The chemical problem at this site is to cover a surface on which aromatic and aliphatic side chains lie among charged ones, burying nonpolar area while leaving polar groups with water or a partner. The target is a glycine N-acyltransferase-like protein from Haliotis, possibly a single domain of it, and the binder is a 76-residue helical miniprotein. Every structure and binding outcome described here is a computational prediction, not a measurement.

Target sequence: MFLIPLRPIPEGFKMTGLKPEQAAVVNSLWKYNDDKHSEIYIQDIIGKLPSCCLYDADGAMVGFALNYHYGAVGMLHVLAEHRGKGYAKVIMSHLASLCLQQCDEVFVLPDEENVASIKLHEDIGFKQVPDSKRVALVVE

Starting binder sequence: MTLKQLKKLIFKRLYDFKKKEVDKYVKEKGDTSIVKKFDKLMKDIEKEIDALPVLKEKDIPALSKKVFQLVDDAEN

The predicted pose of the binder on its target:
Amino acid sequence: MFLIPLRPIPEGFKMTGLKPEQAAVVNSLWKYNDDKHSEIYIQDIIGKLPSCCLYDADGAMVGFALNYHYGAVGMLHVLAEHRGKGYAKVIMSHLASLCLQQCDEVFVLPDEENVASIKLHEDIGFKQVPDSKRVALVVE
Amino acid sequence: MTLKQLKKLIFKRLYDFKKKEVDKYVKEKGDTSIVKKFDKLMKDIEKEIDALPVLKEKDIPALSKKVFQLVDDAEN
Repeated sequence: MFLIPLRPIPEGFKMTGLKPEQAAVVNSLWKYNDDKHSEIYIQDIIGKLPSCCLYDADGAMVGFALNYHYGAVGMLHVLAEHRGKGYAKVIMSHLASLCLQQCDEVFVLPDEENVASIKLHEDIGFKQVPDSKRVALVVE
Repeated sequence: MTLKQLKKLIFKRLYDFKKKEVDKYVKEKGDTSIVKKFDKLMKDIEKEIDALPVLKEKDIPALSKKVFQLVDDAEN
């Protein structure tokens, strides 16, 4: 059994699952939102599947990610004022670890031109699918 | 894992997710008409996933939302 190397939660910060009432803010930050329908879709994800939300020492949201119904982890967002500090890796390593407790595989589908996202996931242990720039991690 | 295997995994996750909800709906409501709609939807979804030359995050959420809406549509 191989564990995802967890990136430590910064001192004073907290990580929890998203709550259903946070679906509205998550939807507002989601690249593919399309109205109330996507908010209800996100609320269902939050209520049924693993998610991670990172909070700073003051309790303010730093960023989040979730596990889609179709198995991918994603919807990864770090608020602009918190970027460049490694928080995305903290969030994603913890979410991937949670998902591996329930599934044999965890995968992410970054766009091939998003080099930063691809490198981020490789740095925490995801490996690209051989015939594409997609990343899939297979661990038990 | 190959691209083909990942497509099958995505389909399986969507299928298993919605199958559980369809089964629960049938058990609770006694209404089996949704089973035909489920079967047709999932055949269409599998075909669409198989046809994708690559997997882009943009394309899968649209398919996933379509699957999600099935039970919601039945409940009005």

The binder meets the target through its first and third helices. All mutations are in the binder, and each mutant is built on and compared with the reference, the best design up to that point.

Carrying p.Leu9Ile+p.Phe17Tyr+p.Ile60Met, the binder is essentially unchanged in predicted binding. Binder Phe17 touches only the target's His69, whereas tyrosine also reaches Ile45, Lys48 and Leu49 and hydrogen-bonds to Asp44. Met60 adds target Leu109 to the existing contact with Tyr70. However, Ile9 loses target Phe107, and binder Glu21 loses its salt bridge to target Lys48. Gains and losses may cancel, and the starting design remains the reference.

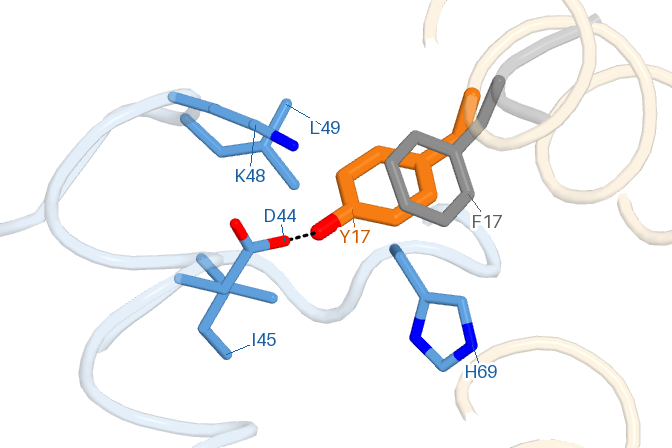
The p.Phe17Tyr site with target Asp44, Ile45, Lys48, Leu49 and His69; in all close-ups the old side chain is gray, the new one orange and target residues blue. Only one of the repeated predictions is pictured each time, with dashes for its possible hydrogen bonds; the text goes by what most predictions agree on, which may be fewer bonds.

For p.Lys65Met, predicted binding to the target is lower. The lysine lies against target Trp30, Ser38 and Tyr41, hydrogen-bonds to the backbone of Tyr32 and pairs with Asp34. Methionine, similar in length but uncharged, keeps only Ser38 and Tyr41, and neighboring binder Ser64 loses its contacts with target Tyr41 and Tyr70. The cost probably reflects this combined loss of polar bonds and packing.

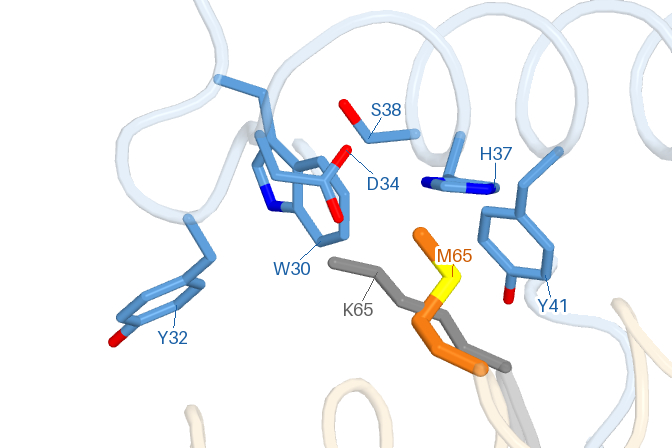
The p.Lys65Met site with target Trp30, Tyr32, Asp34, His37, Ser38 and Tyr41.

When the p.Phe68His mutant is modelled with the target, the result is a loss of binding relative to the reference. Phenylalanine rests against Ile40, Tyr41 and Asp44 on a target helix, while histidine makes no persistent contact. Binder Ser64 again loses its hydrogen bond to target Tyr41. The smaller, more polar ring appears to be a poor cover for this largely hydrophobic patch.

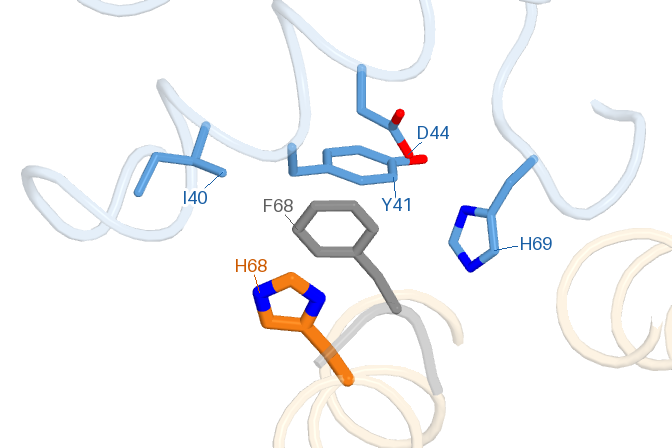
The p.Phe68His site with target Ile40, Tyr41, Asp44 and His69.

With p.Leu3Lys+p.Asp23Asn+p.Ile60Val, the binder is predicted to bind less well than the reference. Leu3 contacts target Asp131 and hydrogen-bonds to it through the backbone; lysine only grazes that loop, forming no salt bridge despite the nearby acid. Binder position 23 stays outside the interface, and Val60 touches target Tyr70 and Leu109. The loosened hold at position 3 is a plausible cause, but the mutations are not tested separately.

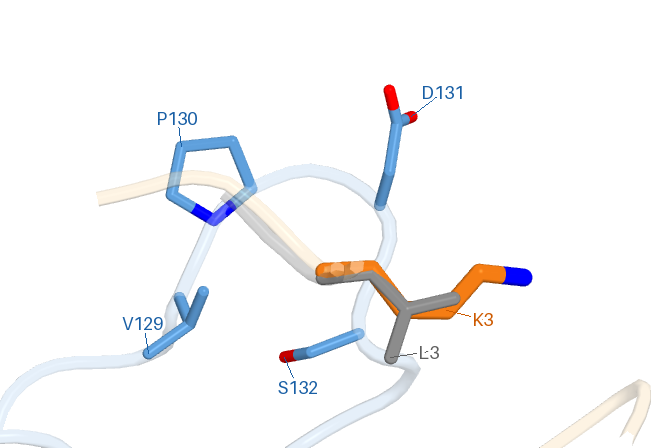
The p.Leu3Lys site with target Val129, Pro130, Asp131 and Ser132.

For p.Pro61Ile, computed binding is much higher. Proline touches only the target's Trp30, whereas isoleucine contacts Trp30, Tyr32, Tyr68 and Tyr70, and adjacent binder Ile60 gains target Leu109. The branched hydrocarbon probably fills an aromatic recess that proline leaves partly empty, and restoring a backbone NH may also steady the third helix. The gain comes despite a lost hydrogen bond between binder Glu57 and target Tyr68. This mutant becomes the reference.

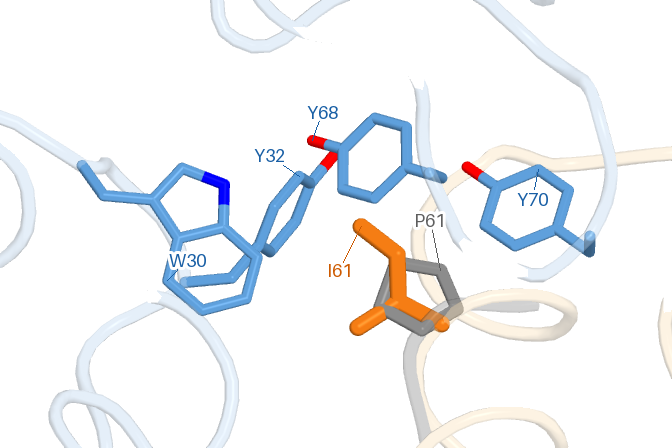
The p.Pro61Ile site with target Trp30, Tyr32, Tyr68 and Tyr70.

Binding is next predicted for p.Ile60Leu, and the result is parity with the reference. Both isomers contact target Tyr70 and Leu109, so the position of the branch seems to matter little. Nearby, binder Glu57 regains its hydrogen bond to target Tyr68, while binder Lys65 loses its own to the target's Tyr32 backbone. Ile60 is retained.

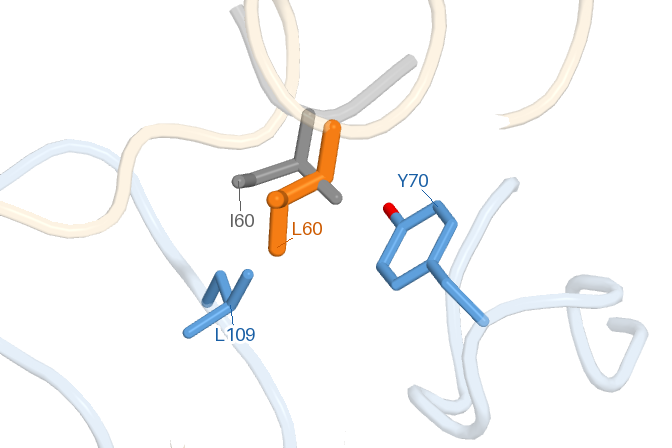
The p.Ile60Leu site with target Tyr70 and Leu109.

Carrying p.Lys4Glu, the binder is expected to bind about as well as the reference. Neither side chain makes lasting contact with the target, which probably explains why even a charge reversal has little effect. The mutation is not kept.

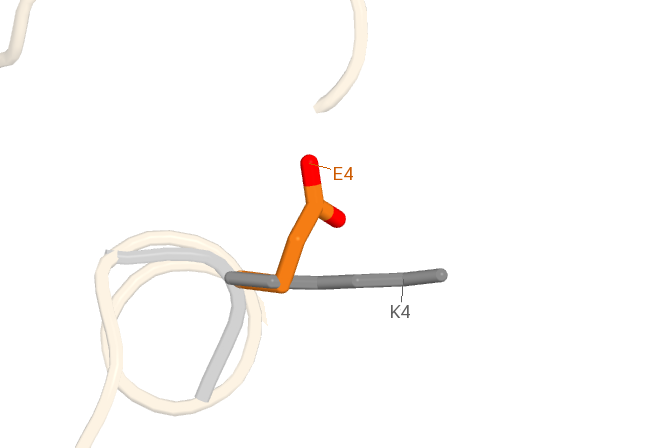
The p.Lys4Glu site, with no target residue near enough to be drawn.

For p.Lys58Tyr, modelled binding is lower. Lysine and tyrosine both lie against target Tyr32, so the ring gains no new partner. Elsewhere, binder Leu14 loses target Tyr70, Ile60 loses Leu109, and Arg13 loses its hydrogen bond to the Glu105 backbone, although binder Ile10 and Phe17 gain contacts. The bulkier residue may shift the binder's seating, but its own contacts do not explain the result.

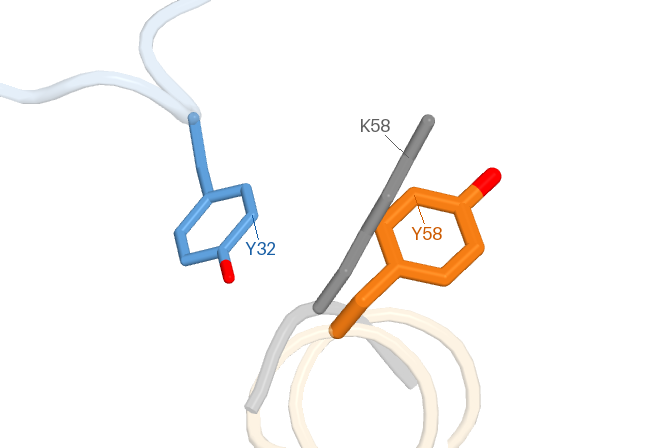
The p.Lys58Tyr site with target Tyr32.

In the prediction for p.Arg13Lys+p.Phe17Tyr+p.Gln69Pro, binding comes out level with the reference. Lys13 keeps target Tyr70 and Gly71 but lacks arginine's contact with Cys103 and its salt bridge and backbone hydrogen bond with Glu105. Tyr17 again hydrogen-bonds to target Asp44, and again binder Glu21 loses its pairing with target Lys48. Pro69 rests against target His37, which glutamine scarcely reaches. These changes may offset one another, and none is carried forward.

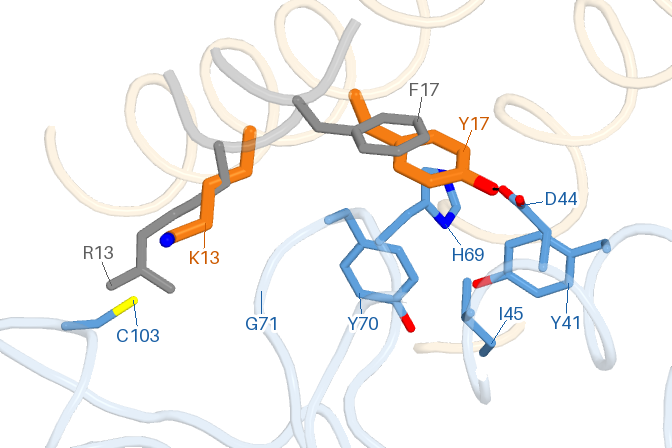
The p.Arg13Lys and p.Phe17Tyr sites with target Tyr41, Asp44, Ile45, His69, Tyr70, Gly71 and Cys103.

Bearing p.Leu6Trp, the binder is impaired in predicted binding. Leucine contacts only target Phe107, while tryptophan spreads across Phe107, Leu109, Arg134, Ala136 and Val138. At the same time, binder Ile60 loses target Leu109. The indole may be too bulky here and displace existing packing; a broader footprint does not necessarily mean a better fit.

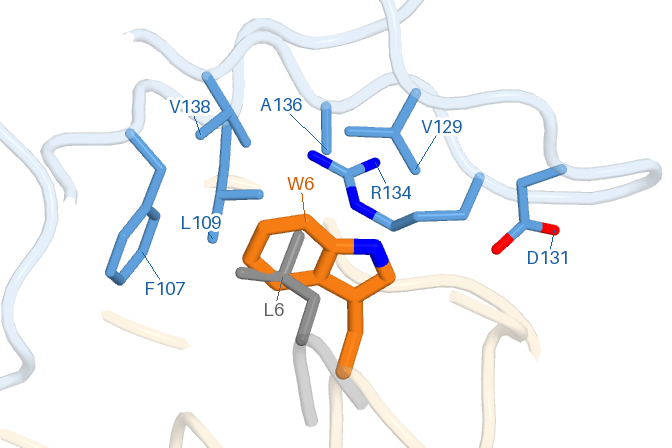
The p.Leu6Trp site with target Phe107, Leu109, Val129, Asp131, Arg134, Ala136 and Val138.

For p.Pro53Lys, predicted binding is steady. This position lies in the binder loop before the third helix, and neither residue engages the target. Adjacent binder Val54 gains a contact with target Val135, without evident benefit, and the reference stands.

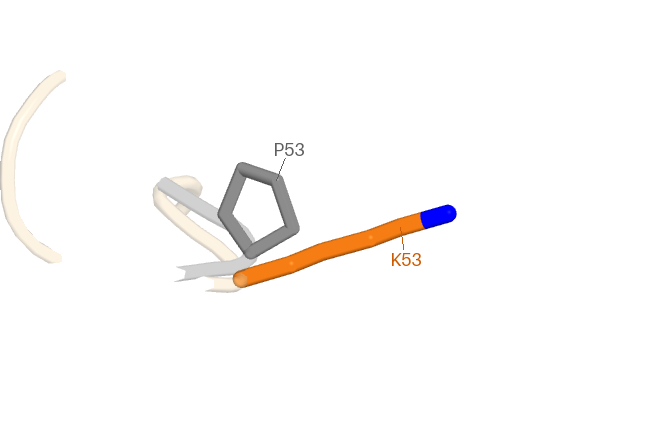
The p.Pro53Lys site, with no target residue close enough to be drawn.

Computed binding for p.Leu6Val+p.Lys65Tyr+p.Gln69Asp is on a par with the reference. Val6 keeps target Phe107 and adds Val129. Tyr65 lies against target His37, Ser38 and Tyr41, giving up lysine's contact with Trp30, its hydrogen bond to the Tyr32 backbone and its salt bridges to Asp34 and Asp35. Asp69 hydrogen-bonds to target His37. The charge at position 65 is thus dispensable in this combination, perhaps because the ring or the accompanying mutations compensate. The set is not adopted.

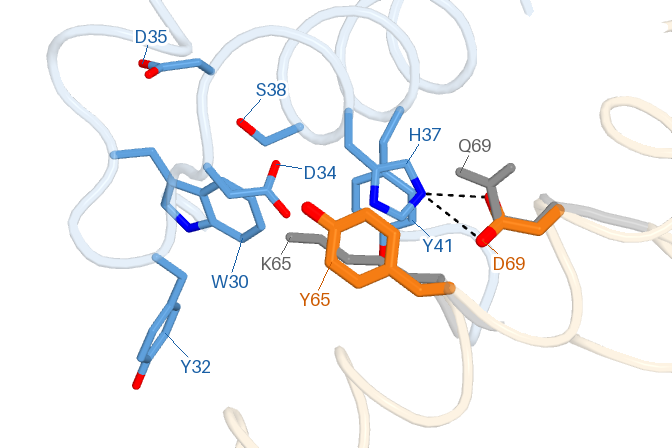
The p.Lys65Tyr and p.Gln69Asp sites with target Trp30, Tyr32, Asp34, Asp35, His37, Ser38 and Tyr41.

Carrying p.Phe17Trp, the binder shows about the same predicted binding as the reference. Like phenylalanine, tryptophan contacts only target His69, so the larger ring seems to find nothing further to cover. Binder Leu14 loses target His69, and binder Arg13 its hydrogen bond to the target's Glu105 backbone, at no clear cost.

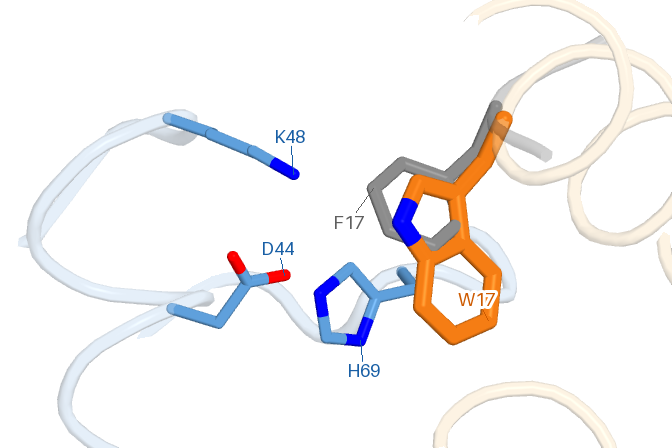
The p.Phe17Trp site with target Asp44, Lys48 and His69.

For p.Phe17Gln, modelled binding is also steady. Glutamine maintains the contact with target His69, suggesting that this position does not require an aromatic ring and may be exposed enough to accept a polar group. Phe17 stays in the reference.

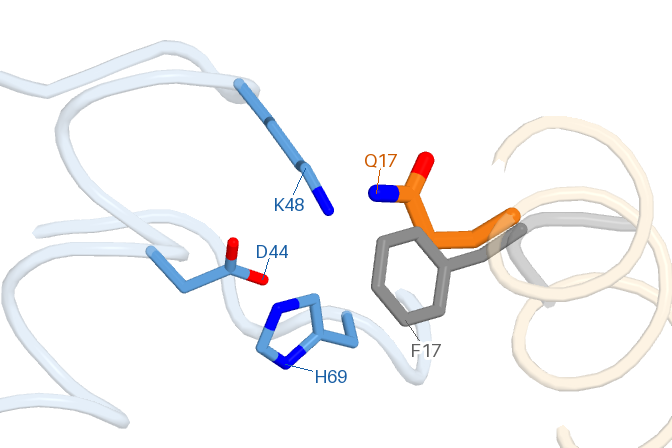
The p.Phe17Gln site with target Asp44, Lys48 and His69.

When p.Phe38Lys+p.Gln69Leu+p.Asp72Tyr is modelled, the result is a gain in binding over the reference. Binder Gln69 and Asp72 only brush target His37 and Ile40, respectively, whereas Leu69 and Tyr72 settle against them. Binder Phe68 also gains target His69. Position 38, in the binder's second helix, is away from the target with either residue. Extending nonpolar coverage along the target helix is a likely explanation, although no single mutation can be credited. All three enter the reference.

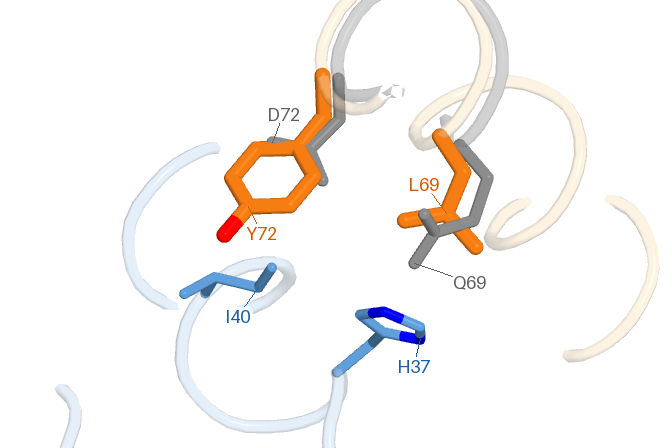
The p.Asp72Tyr and p.Gln69Leu sites with target His37 and Ile40.

With p.Arg13His, the binder is essentially unchanged in computed binding. Histidine keeps target Tyr70 and Gly71 but loses Cys103 and both polar bonds to Glu105, while binder Lys65 recovers a hydrogen bond to the target's Tyr32 backbone. Together with the earlier lysine substitution, this suggests that the Glu105 salt bridge contributes little net binding, perhaps because it competes with water. Arg13 is retained.

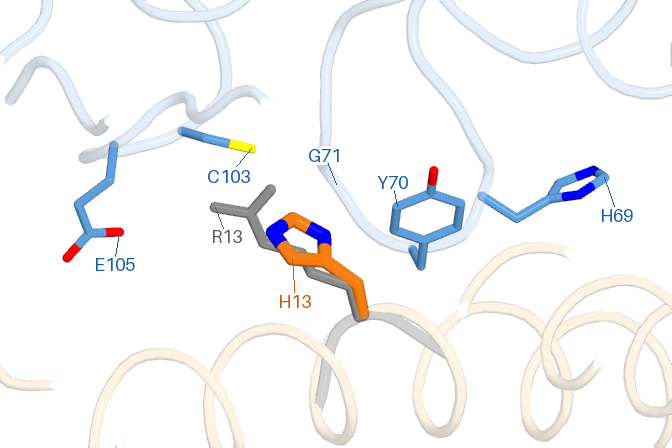
The p.Arg13His site with target His69, Tyr70, Gly71, Cys103 and Glu105.

For p.Ile61Pro, predicted binding is lower. Restoring proline removes the contacts with target Tyr32, Tyr68 and Tyr70, leaving only Trp30. Binder Ile60 also loses target Leu109, and binder Glu57 its hydrogen bond to target Tyr32. The reversal supports the inference that filling the aromatic recess matters in this later background too, and Ile61 is kept.

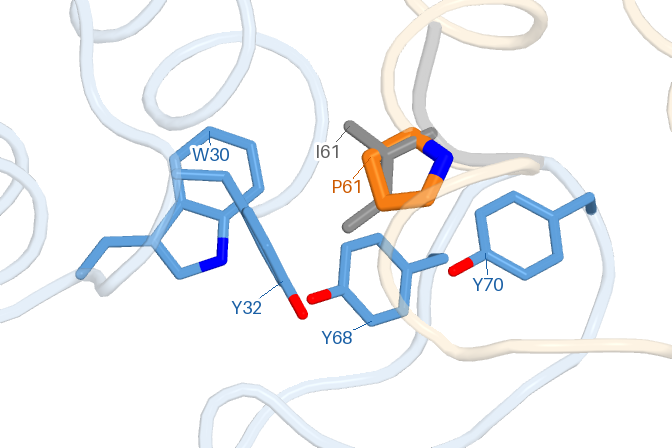
The p.Ile61Pro site with target Trp30, Tyr32, Tyr68 and Tyr70.

The best design overall carries p.Phe38Lys+p.Pro61Ile+p.Gln69Leu+p.Asp72Tyr. It is predicted to bind far better than the starting design, and its interface is modelled with confidence.

Final binder sequence: MTLKQLKKLIFKRLYDFKKKEVDKYVKEKGDTSIVKKKDKLMKDIEKEIDALPVLKEKDIIALSKKVFLLVYDAEN

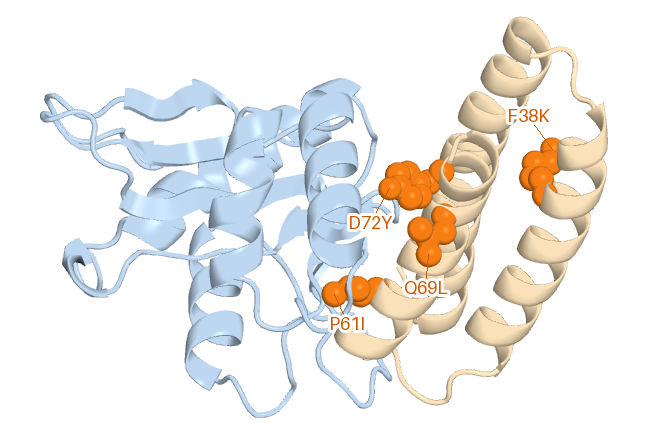
The whole final complex, with the target in pale blue, the binder in pale orange and side chains that differ from the start as orange spheres.

The predictions favor, above all, well-fitted nonpolar packing from the binder's third helix. Isoleucine at position 61 suits the target's cluster of Trp30, Tyr32, Tyr68 and Tyr70, with isoleucine or leucine at 60 covering Tyr70 and Leu109. Phenylalanine at 68 is preferred against target Ile40 and Tyr41. Leu69 and Tyr72 extend this surface over target His37 and Ile40, though they are supported only jointly and alongside Lys38. Lysine is favored at binder position 58, beside target Tyr32, and at 65, near the acidic Asp34 and Asp35, although tyrosine at 65 is tolerated in one combination.

On the first helix, the predictions favor a modestly sized aliphatic residue at position 6 against target Phe107 and, less certainly, retaining Leu3. Binder positions 13 and 17 touch the target but accept varied chemistry, and positions 4 and 53 tolerate the charge changes tried. The residues to avoid in the binder, according to these models, are proline at 61, histidine at 68, methionine at 65, tyrosine at 58 and tryptophan at 6.